A binder at this site on a bacterial stress-response A/B barrel domain-containing protein had to solve a mixed chemical problem. Small nonpolar side chains lay among histidines and other polar or acidic groups, on a surface built mostly from helices and loops. Covering the first kind releases water favorably, whereas burying the second is costly unless they find new partners.

Target sequence: MIRHIVFWKLKSEAEGATAKENGQKMVDAFHALAGKIPGLLSIESGLNFNKAELGNGDVEYDIALDTTFHTKAALDVYQNHPEHLAIVSFVKKVVTERRAVDFEF

Starting 68-residue minibinder: QQQQSEDEEDEEYIAALAEAIEEYQERRRQRGGGGDDEEDEFDAEIIAELQALMEETRERLRRRRAAQ

Predicted starting complex, target first:
Amino acid sequence: MIRHIVFWKLKSEAEGATAKENGQKMVDAFHALAGKIPGLLSIESGLNFNKAELGNGDVEYDIALDTTFHTKAALDVYQNHPEHLAIVSFVKKVVTERRAVDFEF
Amino acid sequence: QQQQSEDEEDEEYIAALAEAIEEYQERRRQRGGGGDDEEDEFDAEIIAELQALMEETRERLRRRRAAQ
Repeated sequence: MIRHIVFWKLKSEAEGATAKENGQKMVDAFHALAGKIPGLLSIESGLNFNKAELGNGDVEYDIALDTTFHTKAALDVYQNHPEHLAIVSFVKKVVTERRAVDFEF
Repeated sequence: QQQQSEDEEDEEYIAALAEAIEEYQERRRQRGGGGDDEEDEFDAEIIAELQALMEETRERLRRRRAAQ
């Protein structure tokens, strides 16, 4: 089993929207991938409920993503899938920082 | 040219899909047919979906090359 975890910090404003609005758009877009990409076993995303104001530059991350796969190749298929790439295009416009860890379990 | 770069990207994606299919086929072989029927049916469905995506990618590549 493979787990792909990503954390982001959001811009305070981008694309005509606040960090909270853009973060919610990312969460919704990631959840919409469920059942659409072969080999994507689970996908969950959420905003950090411990932050009163998202995108404020604090050390805590604003949004997380948690995905699982059977194999490393299935993860590669997900990362290059056209629907995932469309989300990445939006993410690049609204985030200031990305950190990721991929591990076997 | 843009078209050649897209051809290379599609070829790489086809290779990644083929690798994923092989990994799922190996999972099925390791169960040896005496295993969990539900897990085997799940892996078979994923293989079929990966194969369909690979064929779609191959068709896109063929159409682009034929248009030259």

All structures and effects on binding were computed from models of the complex, not measured. Initially, binder helix 1 ran past target H70, T71, A73, V77 and N80, while helix 2 met target P38, L41, H70 and V77. Each variant was made from, and compared with, the best design so far, termed the incumbent. Mutations always refer to the binder.

Y13I/A16I altered two helix 1 positions. Y13 had lain against target V77 and N80 and hydrogen-bonded to the V77 backbone, while A16 had grazed target A73 and V77. The pair was predicted to be harmful. No reliable binding geometry emerged, so loss of the tyrosine could not be distinguished from crowding at position 16.

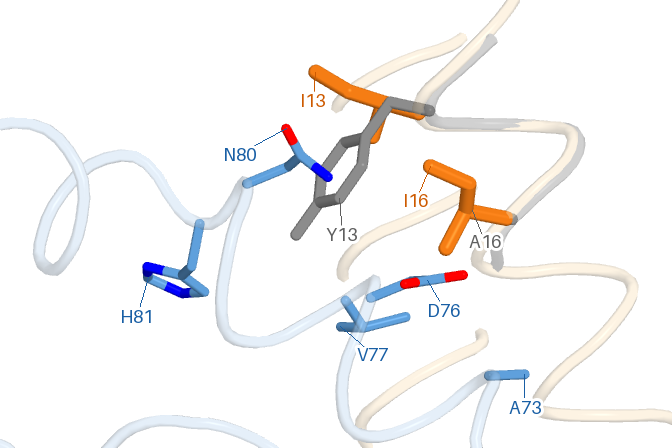
Y13I/A16I is overlaid on the earlier pose near target A73, V77 and N80, with old side chains gray, new ones orange and target residues blue. Only one of the repeated predictions is pictured each time, with dashes for its possible hydrogen bonds; a bond that most other predictions lack is treated as absent in the text.

Y24F removed the hydroxyl from a helix 1 tyrosine that rested on target H70 and hydrogen-bonded to it. The modelled interaction weakened, and the binder's placement became uncertain. Because the ring was retained, the missing hydrogen bond was the likely cause.

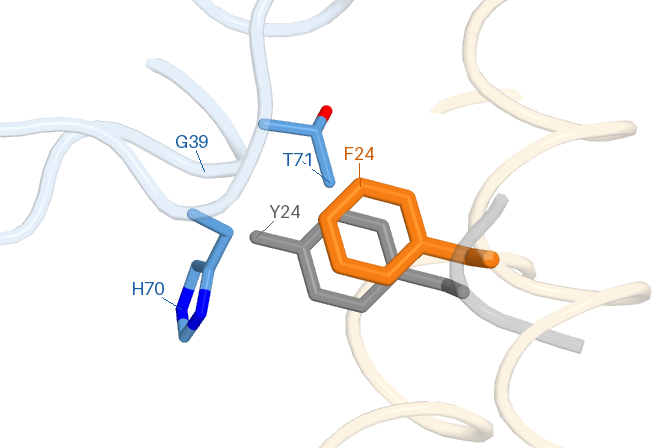
Y24F is shown with target G39, H70 and T71.

In helix 2, L53V shortened a leucine that only brushed target P38, V77 and H81. The prediction was that this would be harmful. The complex could not be modelled with confidence, but valine's shorter reach and lower helix propensity offered plausible explanations.

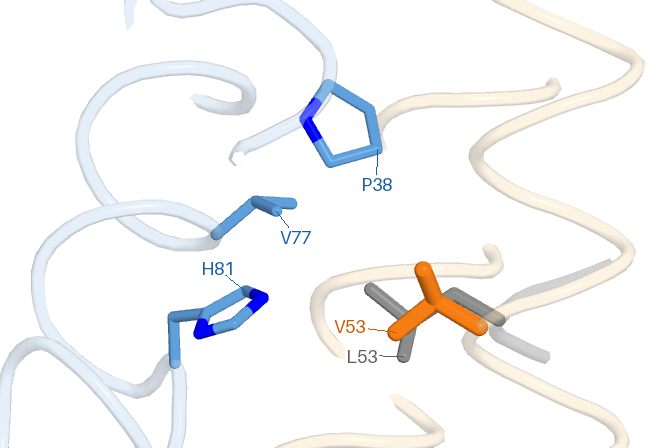
L53V appears beside target P38, V77 and H81.

E19R reversed the charge of a helix 1 residue that sat against target A73. The modelled interaction became much stronger, and this variant became the incumbent. R19 formed a salt bridge with target D76, binder A16 settled against D76 and V77, and binder Y13 lost its contacts with V77. Removing a carboxylate near D76 probably relieved repulsion, which may have mattered as much as the new ion pair.

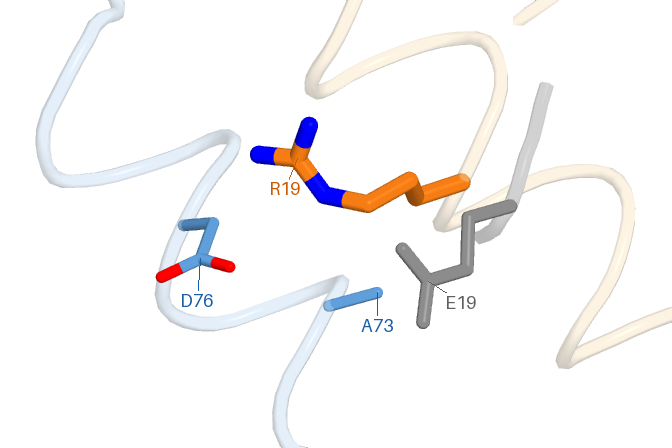
E19R is drawn with target A73 and D76.

Y24R/R60P replaced the tyrosine bonded to target H70 and a helix 2 arginine that skimmed target P82. Together the mutations were predicted to be very harmful, leaving no dependable pose. Either loss of the phenol or disruption of the helix by proline could have been responsible.

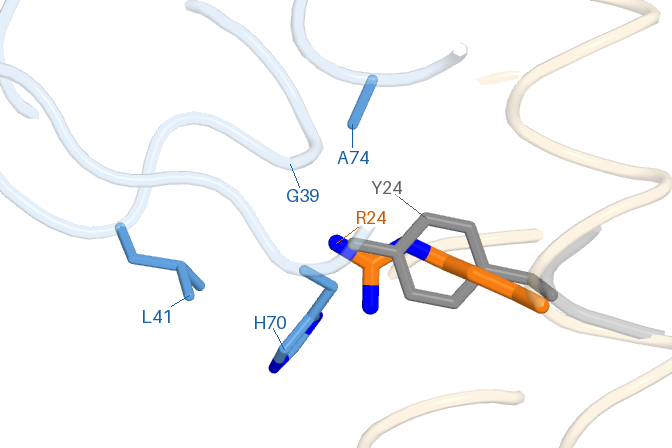
Y24R is superposed on the earlier pose near target G39, L41, H70 and A74.

L53M changed a leucine that, in the incumbent, now leaned on target P38. It was predicted to be helpful and was carried forward. M53 kept that contact, while binder A16 shifted from target V77 to N80. Binder Y24 gained packing and a hydrogen bond with target T71, and binder E23 lost its hydrogen bonds to T71 and the A73 backbone. The longer, flexible methionine may have let the helices seat more comfortably.

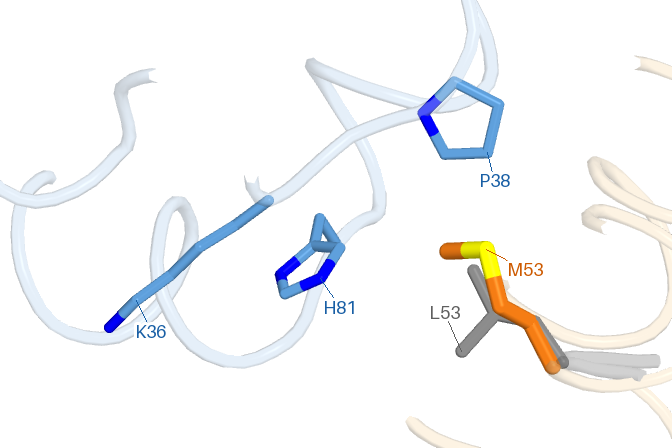
L53M is shown near target K36, P38 and H81.

E12S removed a helix 1 charge at the fringe of target N80. The modelled interaction was essentially unchanged, and the incumbent stayed. Serine made equally marginal contact, consistent with a peripheral position.

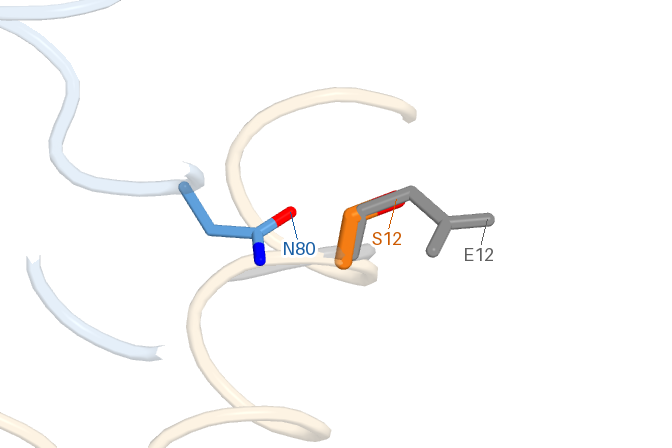
E12S appears next to target N80.

L17A/Y24F trimmed the helix 1 leucine covering target V77 and deleted the hydroxyl bonded to target H70 and T71. A far weaker modelled interaction resulted, without a trustworthy pose. Y24F alone had already been unfavorable, and uncovering V77 may have added to the cost, although that contribution was not isolated.

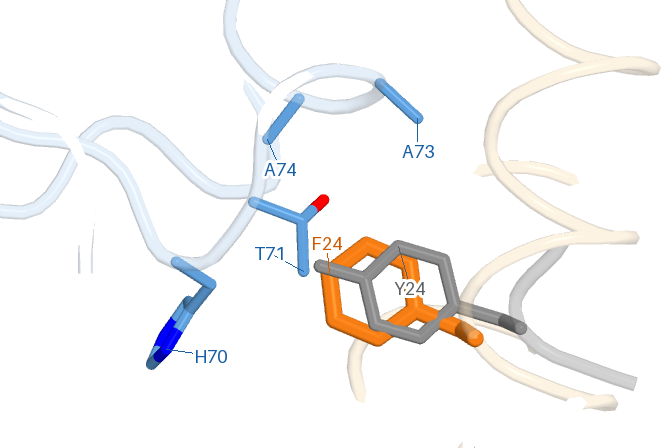
Y24F is drawn among target H70, T71, A73 and A74.

F42Y added a hydroxyl to the helix 2 ring adjoining target H70. This was predicted to be harmless but brought no gain and was not kept. Y42 still touched H70, suggesting that the ring supplied the useful contact.

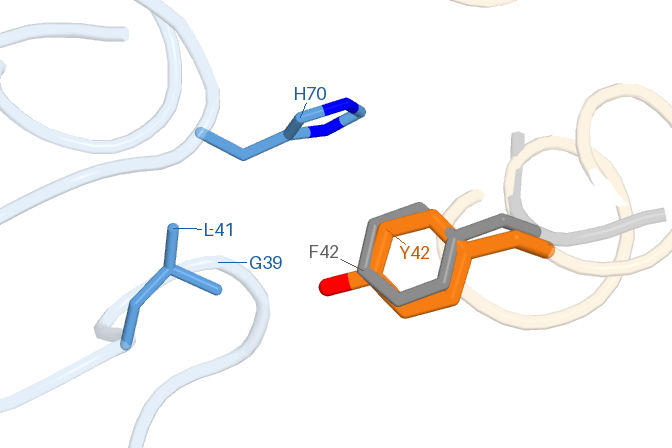
F42Y is shown with target G39, L41 and H70.

Y13N put a small amide in place of the ring that now spanned target N80, H81 and P82. The modelled interaction weakened sharply, and no binding mode was well defined. Asparagine was presumably too short and polar to cover that stretch, and it also tends to destabilize helices.

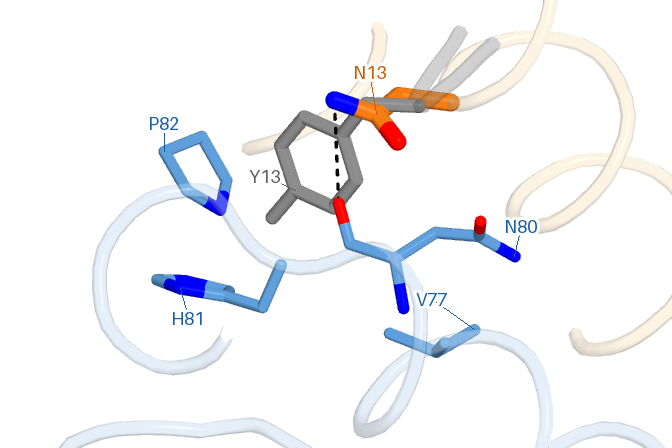
Y13N appears alongside target V77, N80, H81 and P82.

L17Y/E49W introduced large aromatics where L17 met target V77 and E49, on helix 2, met target P38. The combination was predicted to be severely harmful. Crowding was a reasonable guess, but with no credible pose and neither mutation tested alone, the cause remained open.

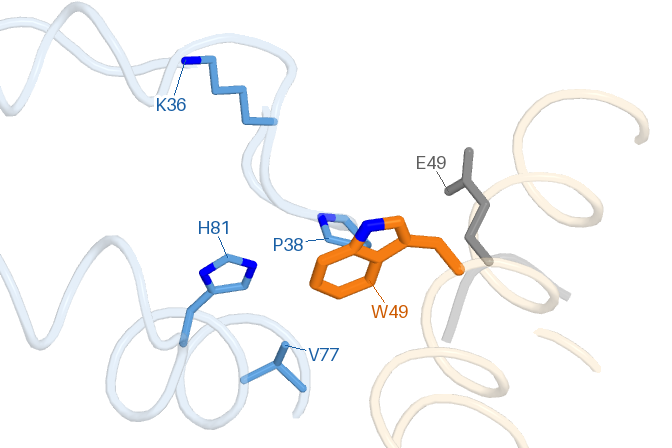
E49W is drawn with target K36, P38, V77 and H81.

Y24F was then made alone in the current incumbent, where the tyrosine hydrogen-bonded to both H70 and T71 of the target. The modelled interaction became much weaker, and the binder could not be placed reliably. The penalty exceeded that in the starting design, as might be expected if the hydroxyl had grown more important on engaging T71.

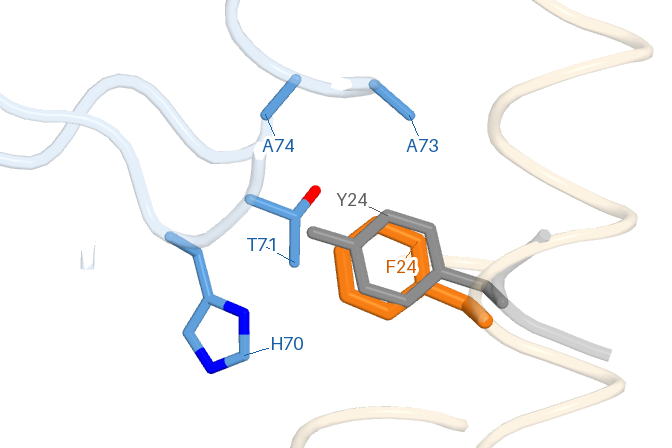
Y24F is shown against target H70, T71, A73 and A74.

L17K/R60K placed lysines at the leucine covering target V77 and the arginine grazing target P82. The predicted effect was strongly harmful, with no settled geometry. A charge against nonpolar V77 seemed a likelier cause than the conservative exchange at position 60, though the two were not separated.

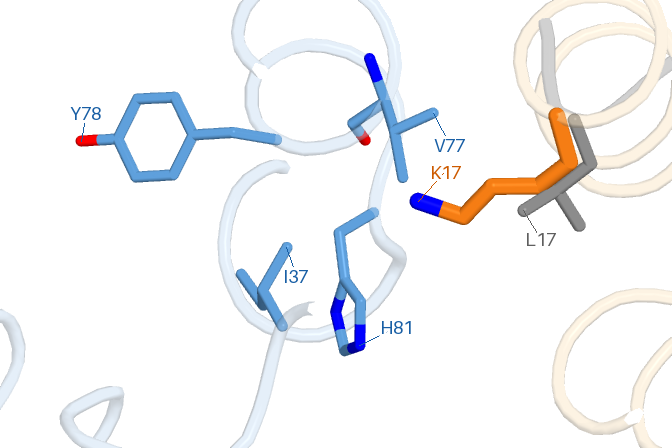
L17K is overlaid on the earlier pose near target I37, V77, Y78 and H81.

E9Q/E12R replaced two glutamates early in helix 1, the first resting on target L85 and the second scarcely reaching target N80. The modelled interaction strengthened, and both mutations entered the incumbent. Q9 and R12 made the same contacts as their predecessors, so contacts did not explain the gain. Reducing the acidic binder's negative charge may have helped, but neither mutation could be credited individually.

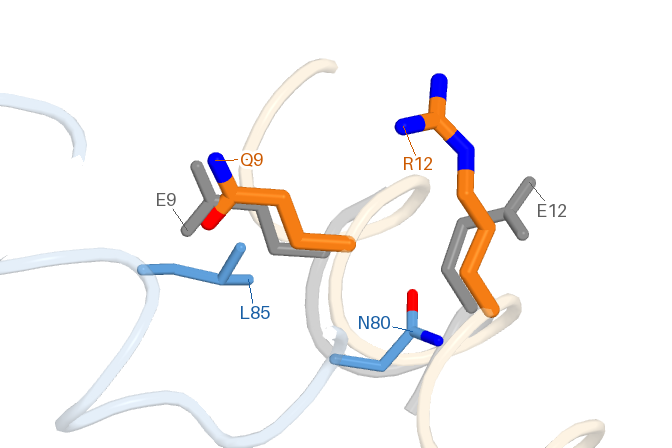
E9Q/E12R appears with target N80 and L85.

F42W enlarged the ring lying against target H70. It was predicted to be harmful. W42 reached target L41 as well as H70, but binder I46 lost its hold on target P38, suggesting that the bulkier indole displaced neighboring packing on helix 2.

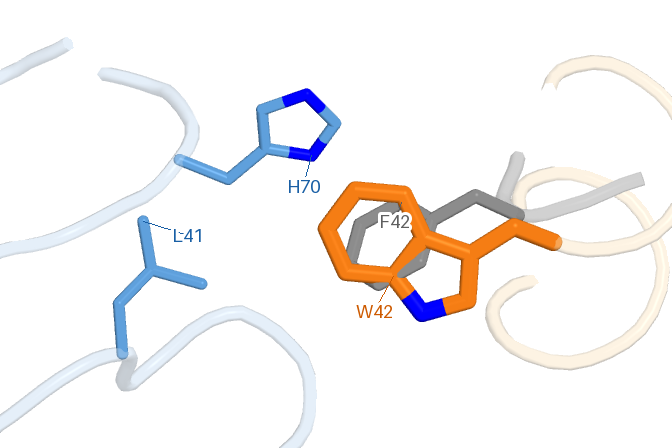
F42W is drawn beside target L41 and H70.

E49Q neutralized the glutamate abutting target P38. The prediction showed no appreciable difference, so the incumbent was retained. Glutamine preserved the contact, which apparently depended more on side-chain shape than on charge.

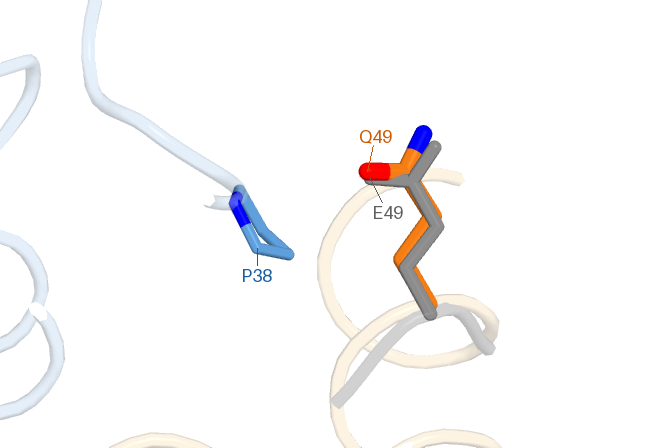
E49Q is shown with target P38.

Y13F/R19Y removed the hydroxyl from the ring over target N80, H81 and P82 and replaced the arginine paired with target D76. This variant was predicted to be harmless, though no better, and was not adopted. F13 kept the ring contacts, whereas Y19 found no lasting partner. Binder M53 gained contact with target H81, and binder R27 stopped packing against target T71. Unless the mutations offset each other, the salt bridge was dispensable, and E19R had probably helped mainly by removing glutamate.

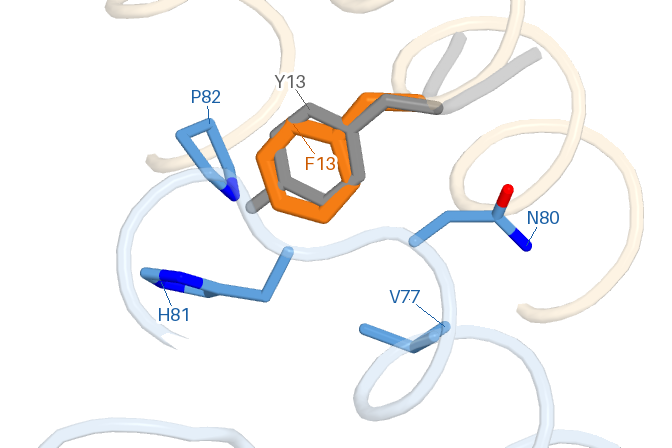
Y13F appears near target V77, N80, H81 and P82.

A20M lengthened a small helix 1 residue facing target A73. The modelled interaction was greatly weakened. M20 touched target A73, A74 and V77, but binder Y24 lost its packing and hydrogen bond with target T71, which bonded to binder E23 instead. Binder A16 also slid from target N80 to V77. The added bulk probably pushed helix 1 out of its preferred position.

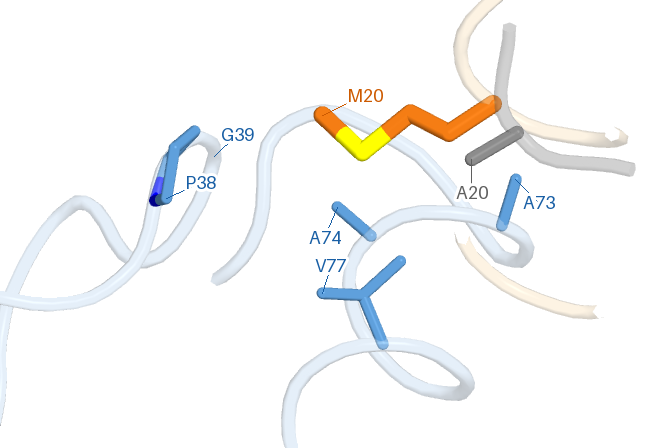
A20M is drawn with target A73, A74 and V77.

Y24S kept a hydroxyl but removed the ring that had carried it to target H70 and T71. The mutation was predicted to be very harmful. S24 made no persistent target contact, and binder R27 lost its packing on target T71, while binder E23 bonded to T71 and binder A16 moved from target N80 to V77. Serine evidently lacked the reach to substitute for tyrosine.

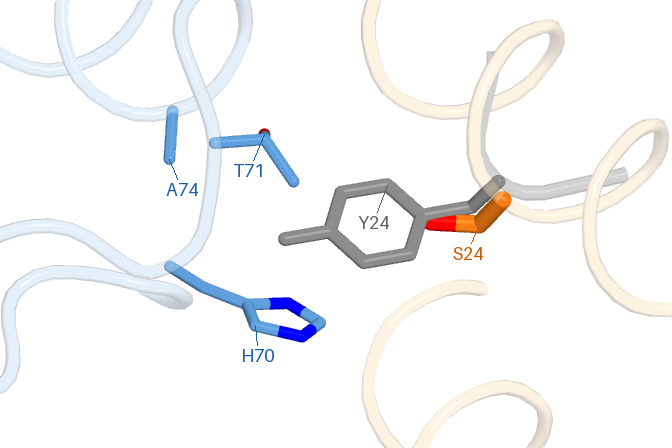
Y24S is shown beside target H70, T71 and A74.

The best design overall carried E9Q/E12R/E19R/L53M. Its interface was confidently predicted, and its modelled interaction was far stronger than that of the starting binder.

Final sequence: QQQQSEDEQDERYIAALARAIEEYQERRRQRGGGGDDEEDEFDAEIIAELQAMMEETRERLRRRRAAQ

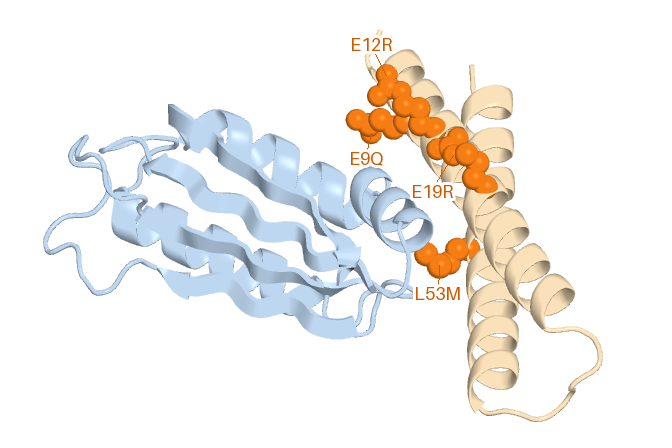
The final complex is shown with the target pale blue, the binder pale orange and the E9Q/E12R/E19R/L53M side chains as orange spheres.

Taken together, the predictions favored a tyrosine at binder position 24, with both ring and hydroxyl engaging target H70 and T71. They also favored an aromatic ring at 13 across target N80, H81 and P82, and a small alanine at 20 against target A73. Leucine at 17 appeared to suit target V77, although its replacements were tested only in pairs. On helix 2, the preferred residues were phenylalanine or tyrosine at 42 beside target H70, and methionine at 53 with glutamate or glutamine at 49, joining binder I46 and L50 around target P38.

Along helix 1, the models favored less negative charge, especially at position 19 near target D76, where a salt bridge seemed optional. They disfavored shrinking positions 13 or 53, replacing Y24, and adding bulk such as methionine at 20 or tryptophan at 42, where extra local contact came at the expense of neighboring interactions.